A protein surface that mixes charged side chains with exposed leucines and a phenylalanine poses a double problem: a binder must cover the nonpolar parts while compensating any polar group that it strips of water. The site here, a mostly helical patch on a bacterial protein designated simply Cytoplasmic protein, was of this kind, and the binder was a nanobody. All structures and binding outcomes below were computed, not measured.

Target sequence: MTTLDELFFRLSRSRFRQRFHLGAKERDYCFSKGKTLIASHATDFIAQRLAPAEPANDGKQTPMRGHPVFIAQHATATCCRGCLEKWHHIGQHRLLSDDEQRYIVEVILRWLENDLLKSP

Starting nanobody: QVQLVESGGGVVQPGRSLRLSCAASGFTNGLVLMGWYRQAPGKQRELVASITILLGRTNYADSVKGRFTISRDNSKNTMYLQMNSLKPEDTAVYYCAKLAIGNGKNKMYWGQGTQVTVSS

The two are predicted to dock like this:
């Protein structure tokens, strides 16, 4: 999976994206809900908030806190359509395809796992 | 009380197979990684194989790639190491290990070890 490895290497070189981490509360949330529910939440958030051709709250589609997935979205530049275009080469002003949505969820989940593995 | 119990070790001839099992109890949440480590006489303990809990990503030592396979039960508290094409250099005490989070910190838990001996 060279594309994801390349993405995460690029993210590691961004000081802004490297500032995002799960705190104790978010880590506990991940463990209490488990992987199936967290993946379902990520899928729903992407489909509802990010996938539309013209998402509501242009440039502010993803909250800055409140759910581990939101933190992961900011850390991986999957937080808005502009970031998706710049970092992931996913064009704006059209509905995200099913494949694009699955890719975004995969990126989010990989970041969450990587961050959960780090010592806080 | 967290407990890890290894089983499946023994004495076998080169080229044969063994399957190690690790049963875990006392983990309710906070588990992030499971793995197998080994220690030969006079050597440092080394990672053999690991598997992440959220995404199931595996990692193997170069010396065992293609011969050993780590897996886990869907119940998530039992893991296995299938060891094929065993060689004398695989002789070691094999330890089950789990990385868990408690009070926001990562902690490694170890089993008692099971001896694997590969000789004619």
């Amino acid at each position: 999976m060279t594309t994801l490895d390349e993405l995460f290497f690029r993210l590691s070189r961004s000081r802004f994206r490297q500032r995002f981490h799960l705190g104790a509360k978010e880590r506990d949330y991940c463990f209490s809900k488990g992987k199936t529910l967290i993946a379902s939440h990520a899928t729903d958030f992407i489909a509802q908030r990010l996938a539309p051709a013209e998402p509501a709250n242009d440039g502010k589609q993803t909250p800055m806190r409140g759910h581990p997935v939101f933190i992961a979205q900011h850390a991986t530049a999957t937080c808005c359509r502009g970031c998706l275009e710049k970092w992931h080469h996913i064009g704006q002003h059209r509905l995200l395809s099913d494949d694009e949505q699955r890719y975004i969820v995969e990126v989010i989940l990989r970041w969450l796992e990587n961050d959960l593995l780090k010592s806080p | 009380q967290v407990q890890l119990v290894e089983s499946g070790g023994g004495v076998v001839q080169p080229g044969r197979s063994l399957r190690l099992s690790c049963a875990a109890s006392g983990f309710t949440n906070g588990l992030v990684l499971m793995g197998w480590y080994r220690q030969a006489p006079g050597k440092q303990r080394e990672l053999v194989a690991s598997i992440t809990i959220l995404l199931g990503r595996t990692n193997y030592a170069d010396s065992v790639k293609g011969r050993f396979t780590i897996s886990r039960d869907n119940s998530k508290n039992t893991m296995y190491l299938q060891m094929n094409s065993l060689k004398p250099e695989d002789t070691a005490v094999y330890y089950c290990a789990k990385l868990a989070i408690g009070n926001g910190k990562n902690k490694m838990y170890w089993g008692q070890g099971t001896q694997v001996t590969v000789s004619s």

Numbering ran sequentially along each chain, not by an antibody scheme. In the starting model, the binder's CDR2 loop lay against target Glu113 and its neighbours, CDR1 met Phe31, Leu116 and Leu117, and CDR3 reached Arg27, Phe31 and the backbone near the target's C-terminus. Each step placed substitutions in the best design so far, the incumbent.

Step 1 combined p.Val32Ile in CDR1 with p.Asn106Tyr in CDR3, and predicted affinity decreased relative to the starting design. Binder Val32 had rested on target Leu116 and Leu117, while binder Asn106 had hydrogen-bonded to target Arg27 and the backbone of Leu117 and Lys118. The variant could not be placed reliably. Losing the small amide may have mattered, but either substitution could have been responsible.

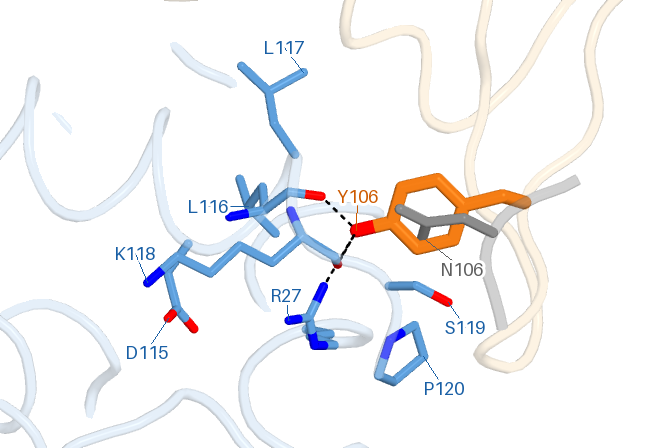
The p.Asn106Tyr substitution, with the old side chain gray, the new one orange and target residues, including Arg27, Leu117 and Lys118, blue. Throughout, dashed lines are the polar contacts of just the one model drawn; the text follows the consensus of the predictions, so the two can differ.

After step 2, p.Thr52Arg with p.Leu54Asp in CDR2, the nanobody was expected to bind far more loosely. Its Thr52 had hydrogen-bonded to target Glu113, and its Leu54 had lain against target Lys35 and Glu113. No dependable pose emerged. The new charges looked complementary on paper, but may have lacked the room or geometry to pair.

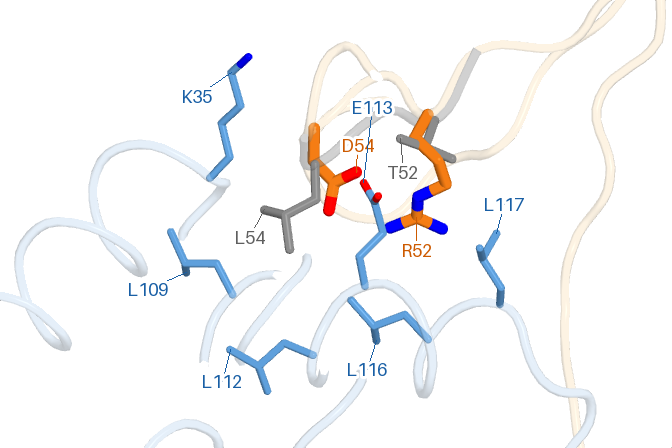
The p.Thr52Arg and p.Leu54Asp variant laid onto the earlier pose, near target Lys35 and Glu113.

Step 3 introduced p.Gly104Glu in CDR3, giving a variant predicted to associate about as readily as the incumbent, which stayed. Glycine had only grazed target Arg27 and Pro120, and glutamate merely brushed Pro120, suggesting a peripheral position.

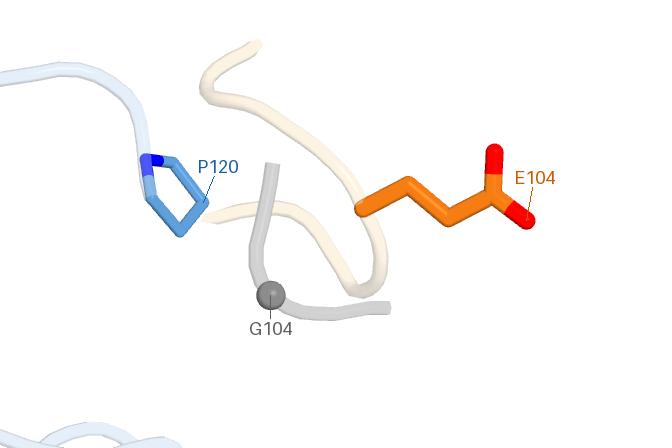
The p.Gly104Glu substitution beside target Pro120.

Following p.Leu55His in CDR2 at step 4, computed affinity fell sharply. The leucine had nestled against target Leu109, Arg110 and Glu113, with a backbone hydrogen bond to Glu113. Histidine left the pose uncertain. Long charged side chains have hydrocarbon stems, and leucine probably fitted those of the target better than a flat, polar ring did.

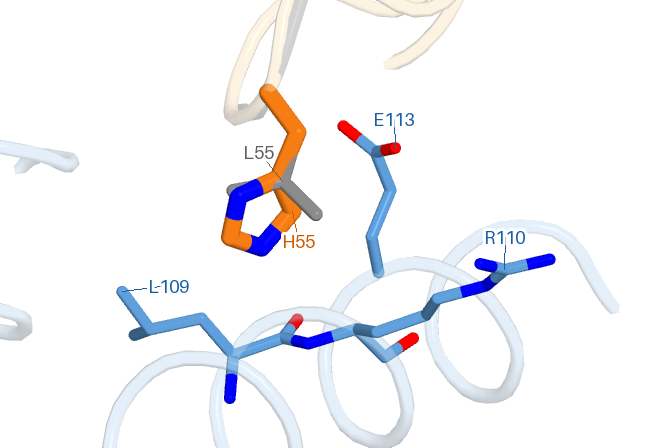
The p.Leu55His variant superposed on the earlier pose, with target Leu109, Arg110 and Glu113.

After p.Arg57Ser in CDR2 at step 5, much looser binding was predicted. The arginine had formed a salt bridge with target Glu113 and a hydrogen bond to Asn114, despite the nearby positive charge of target Arg110. The serine variant had no trustworthy pose. Its short side chain presumably could not reach those partners, a loss outweighing any relief from repulsion.

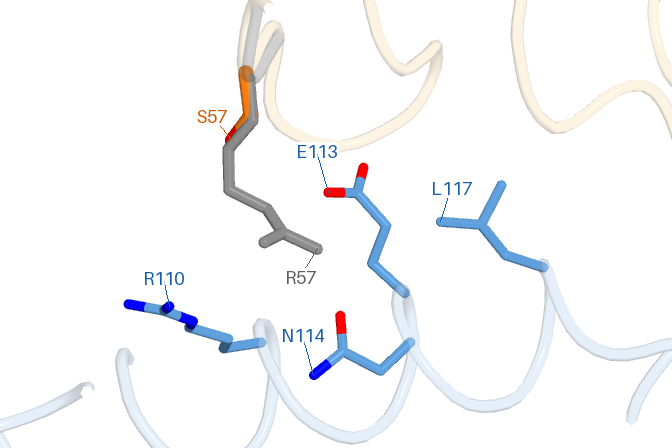
The p.Arg57Ser variant on the earlier pose, with target Arg110, Glu113 and Asn114.

Step 6 paired p.Thr52Leu with p.Ile101Leu in CDR3, and the modelled variant associated far less readily than the incumbent. Binder Ile101 had leaned on target Arg27 and Phe31, but the new contacts could not be established. Leucine at binder position 52 lacked a hydroxyl for target Glu113, making it the likelier culprit, although neither change was tested alone.

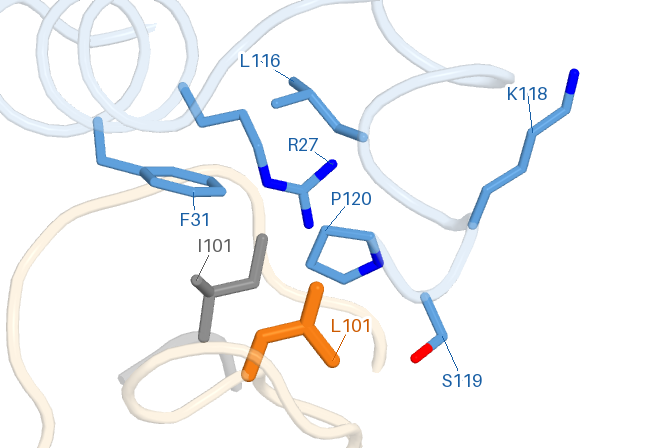
The p.Ile101Leu substitution overlaid on the earlier pose, near target Arg27 and Phe31.

With p.Val32Leu at step 7, predicted affinity increased over that of the incumbent. Valine had touched target Leu116 and Leu117, whereas leucine settled against Leu116 alone, so the contacts did not readily explain the gain. A longer side chain, branching farther from the backbone, may have fitted this nonpolar patch more comfortably. The variant became the incumbent.

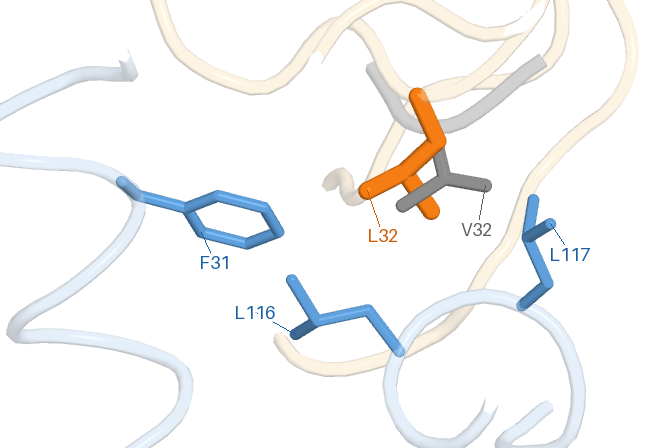
The p.Val32Leu substitution with target Phe31, Leu116 and Leu117.

After step 8 added p.Gly56Asp in CDR2 and p.Ile101Tyr, the nanobody was expected to bind more tightly. Its Tyr101 kept isoleucine's packing against target Arg27 and Phe31 and added a hydrogen bond to Asp28. Binder Asp56 only skimmed target Lys35, as glycine had skimmed Glu113. Elsewhere, binder Leu32 gained contact with target Phe31, while binder Lys105 lost contact with target Pro120. Tyrosine's combination of ring and hydroxyl offered a plausible explanation, but the credit belonged to the pair. Both joined p.Val32Leu in the new incumbent.

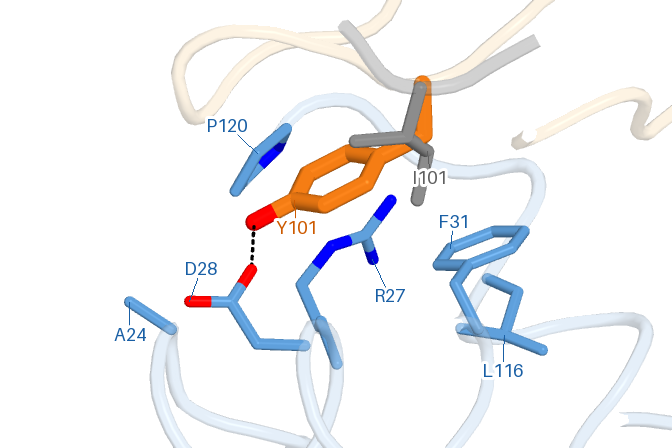
The p.Ile101Tyr substitution among target Arg27, Asp28 and Phe31.

The p.Leu54Phe variant of step 9 was predicted to associate about as readily as this incumbent, and was not adopted. Phenylalanine still lay against target Lys35 and Glu113 and also reached Ile38. The backbone hydrogen bond to Glu113 survived while that to Lys35 disappeared, so gain and loss may have cancelled.

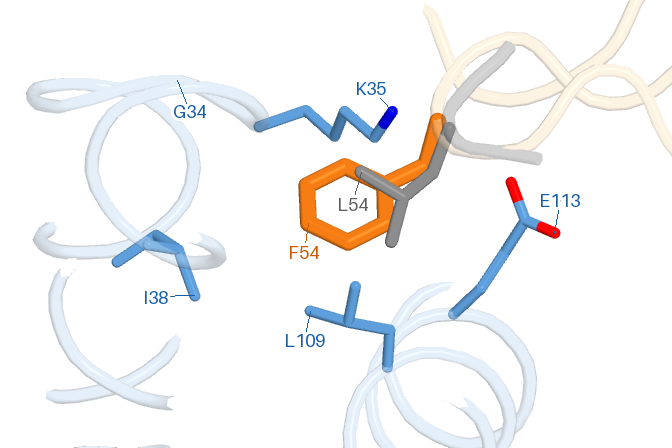
The p.Leu54Phe substitution beside target Lys35, Ile38 and Glu113.

Step 10 combined p.Leu54Phe with p.Gly104Leu, and computed affinity was roughly maintained. The phenylalanine added target Ile38 and Leu109 to leucine's packing partners, again without the backbone bond to Lys35. Binder Leu104 scarcely met target Ala24 and Pro120, while binder Tyr101 gained contact with Pro120 and lost its hydrogen bond to target Asp28. Broader nonpolar contact brought no evident net benefit, and the incumbent stayed.

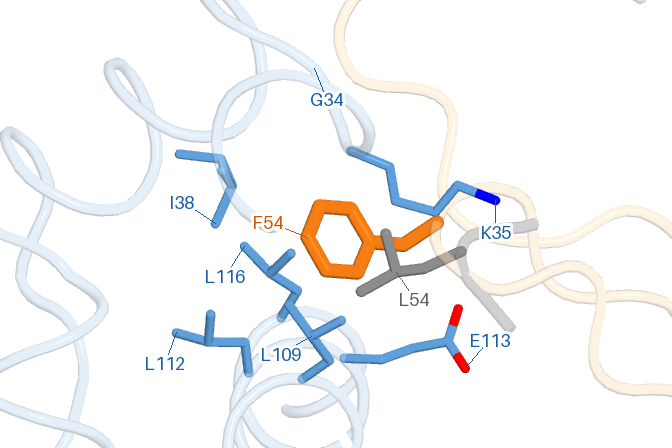
The p.Leu54Phe substitution with target Lys35, Ile38, Leu109 and Glu113.

After p.Leu55Asp and p.Arg57Tyr at step 11, binding was predicted to be far looser. No reliable arrangement replaced leucine's packing and arginine's salt bridge. Together, the substitutions added a negative charge and removed a positive one beside target Glu113, which probably made that acid an unwelcome neighbour.

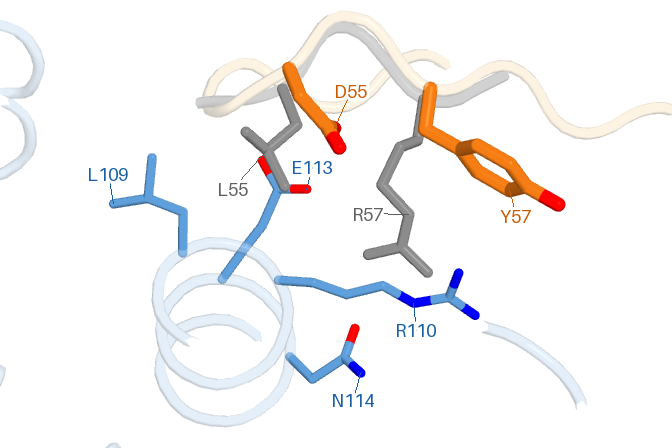
The p.Leu55Asp and p.Arg57Tyr variant on the earlier pose, with target Leu109, Arg110, Glu113 and Asn114.

Step 12 brought p.Thr52Arg and p.Asn106Ser, and the variant was expected to associate much less readily. In the incumbent, Asn106 had hydrogen-bonded to target Arg27 and the backbone of Leu116, Leu117 and Lys118. The new pose was unresolved. Serine may have been too short for that network, arginine too large to replace threonine beside target Glu113, or both.

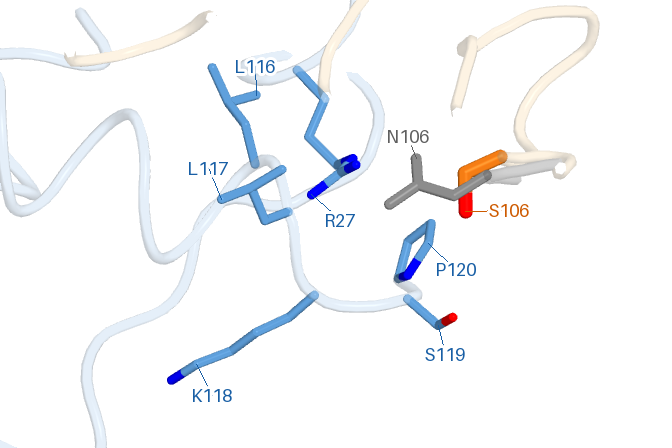
The p.Asn106Ser substitution laid onto the earlier pose, near target Arg27, Leu116, Leu117 and Lys118.

Following p.Asn29Phe in CDR1 at step 13, predicted affinity was essentially unchanged. The asparagine had touched target Phe31 in the starting design but had no lasting contact in the incumbent. Phenylalanine restored that contact, perhaps in too exposed a spot to matter, and was not carried forward.

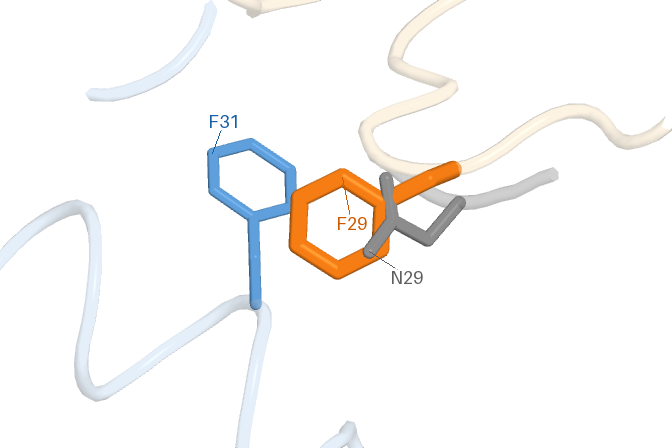
The p.Asn29Phe substitution next to target Phe31.

After p.Met108Trp in CDR3 at step 14, the nanobody was expected to bind much as before, and the incumbent stood. Neither side chain engaged the target consistently, so the larger ring presumably had nothing to bury itself against at the interface.

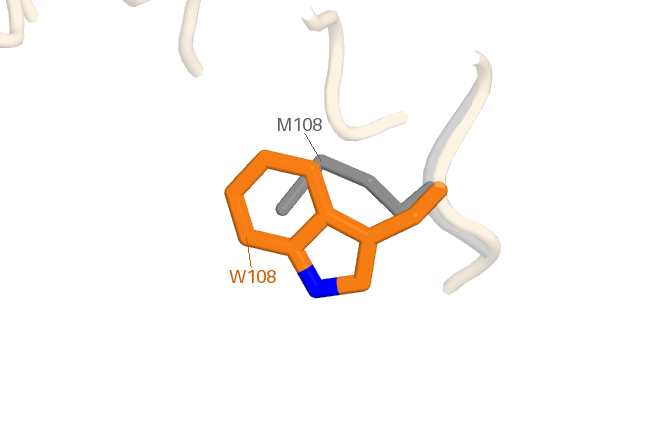
The p.Met108Trp substitution, with no target residue close enough to be drawn.

Step 15 joined p.Thr52Asn to p.Leu55Tyr, and the modelled variant associated far less readily than the incumbent. Both original residues had contacted target Glu113, and their replacements could not be positioned with confidence. Asparagine remained polar and tyrosine largely nonpolar, suggesting that shape mattered as well as chemical class at one or both positions.

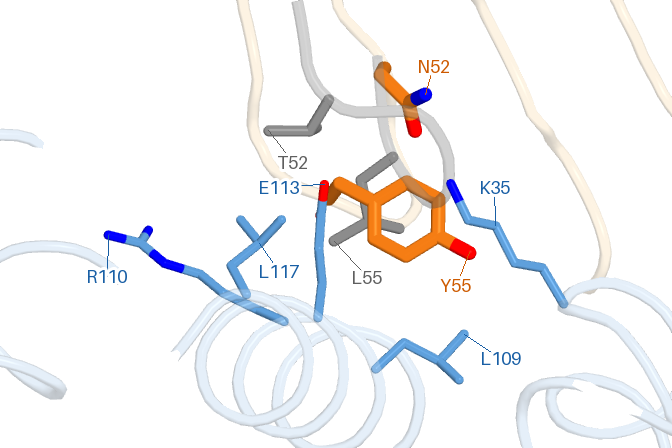
The p.Leu55Tyr and p.Thr52Asn substitutions near target Leu109, Arg110 and Glu113.

With p.Leu55Lys at step 16, computed affinity dropped steeply. Lysine kept leucine's contacts with target Leu109 and Glu113, including the backbone hydrogen bond, and formed a salt bridge with Glu106, but no longer rested on Arg110. The new ion pair probably could not repay the lost packing and the cost of partly burying a charge near that target arginine.

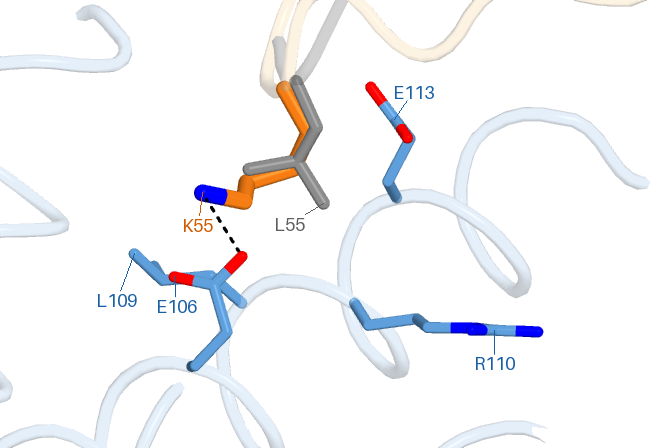
The p.Leu55Lys substitution with target Glu106, Leu109, Arg110 and Glu113.

After p.Leu54Arg and p.Asn106Asp at step 17, far weaker binding was predicted. There was no credible pose to inspect. Arginine put a positive charge where leucine had lain against target Lys35, while aspartate, unlike asparagine, could not donate side-chain hydrogen bonds to the target's backbone carbonyls. Either might have caused the loss.

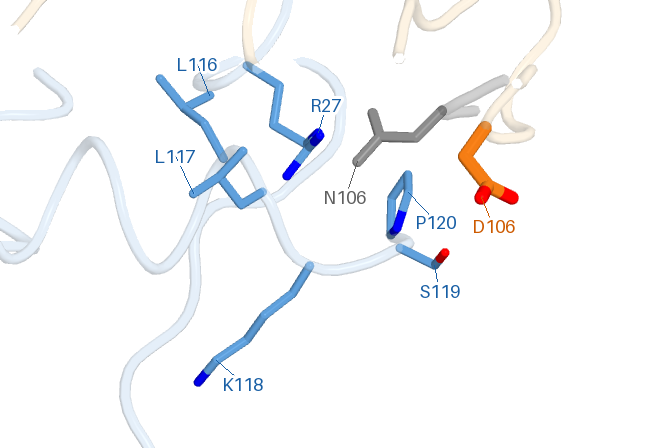
The p.Asn106Asp substitution on the earlier pose, near target Arg27, Leu116, Leu117 and Lys118.

The variant of step 18, carrying p.Thr52His and p.Leu54His, was expected to associate much less readily than the incumbent. Its placement was uncertain. Threonine and leucine had both fitted against target Glu113, and the rigid imidazole rings may have crowded that residue or misdirected the hydrogen bonds to it.

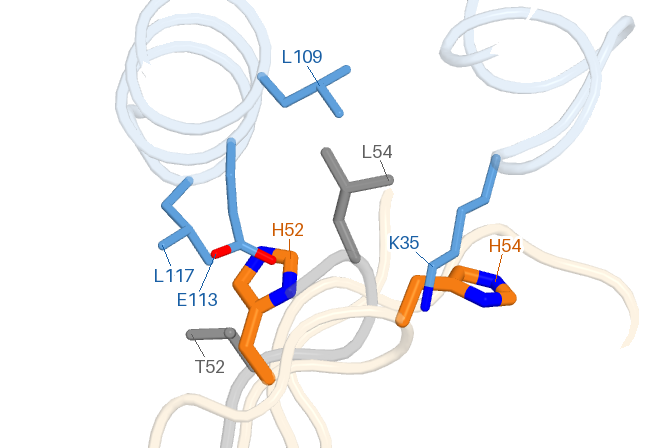
The p.Leu54His and p.Thr52His variant superposed on the earlier pose, with target Lys35 and Glu113.

Following p.Thr52Asn and p.Asn106Trp at step 19, predicted affinity decreased greatly. The nanobody adopted a different pose, in which its Asn52 lacked threonine's bond to target Glu113 and only grazed Asn114. Binder Trp106 left asparagine's partners, lay against target residues including Phe31, Lys35, Leu112 and Leu116, and hydrogen-bonded to Glu113. One well-surrounded side chain apparently could not make up for the original arrangement.

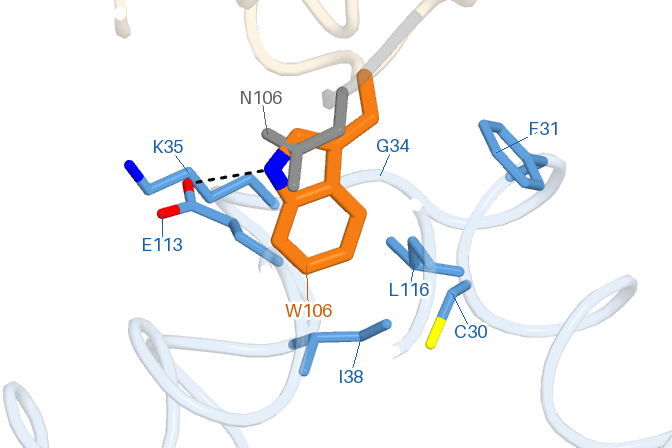
The p.Asn106Trp substitution, with the old binder laid onto the new pose, near target Phe31, Lys35, Glu113 and Leu116.

The best design overall was the incumbent from step 8, carrying p.Val32Leu, p.Gly56Asp and p.Ile101Tyr. Its predicted binding was far better than that of the starting nanobody, although confidence in the modelled interface was moderate.

Final nanobody: QVQLVESGGGVVQPGRSLRLSCAASGFTNGLLLMGWYRQAPGKQRELVASITILLDRTNYADSVKGRFTISRDNSKNTMYLQMNSLKPEDTAVYYCAKLAYGNGKNKMYWGQGTQVTVSS

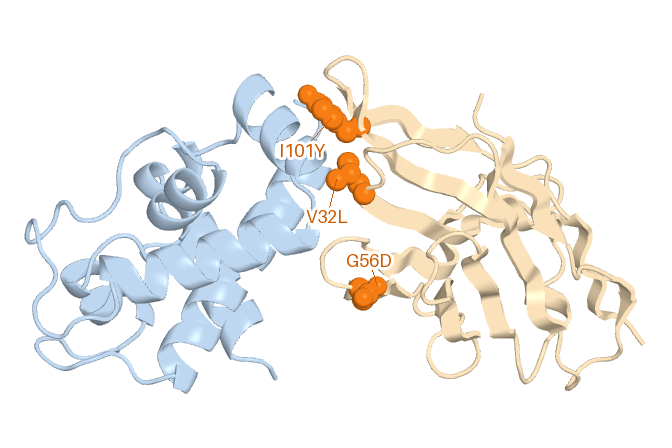
The whole final complex, with the target pale blue, the binder pale orange and the side chains changed by p.Val32Leu, p.Gly56Asp and p.Ile101Tyr as orange spheres.

The predictions favored a binder that surrounded target Glu113 with CDR2: a small hydroxyl at Thr52, a nonpolar side chain at 54, where leucine and phenylalanine served about equally, an aliphatic Leu55, and a long, positive Arg57. Single substitutions supported the last two directly. The case for binder Thr52, and for the Asn106 amide that linked target Arg27 to the C-terminal backbone, rested on contacts and paired changes. Against target Phe31, Leu116 and Leu117, the preferred binder offered Leu32 and the unvaried Leu33, while its Tyr101, adopted together with Asp56, both covered Phe31 and bonded to target Asp28.

The predictions gave little reason to enlarge binder positions 29, 104 or 108. They argued against polar or charged residues at 55, against removing Arg57 and, less directly, against replacing Thr52 or Asn106 or making position 54 polar. Above all, they favored preserving the close fit around target Glu113 and refining the neighbouring patch around Phe31 and Leu116.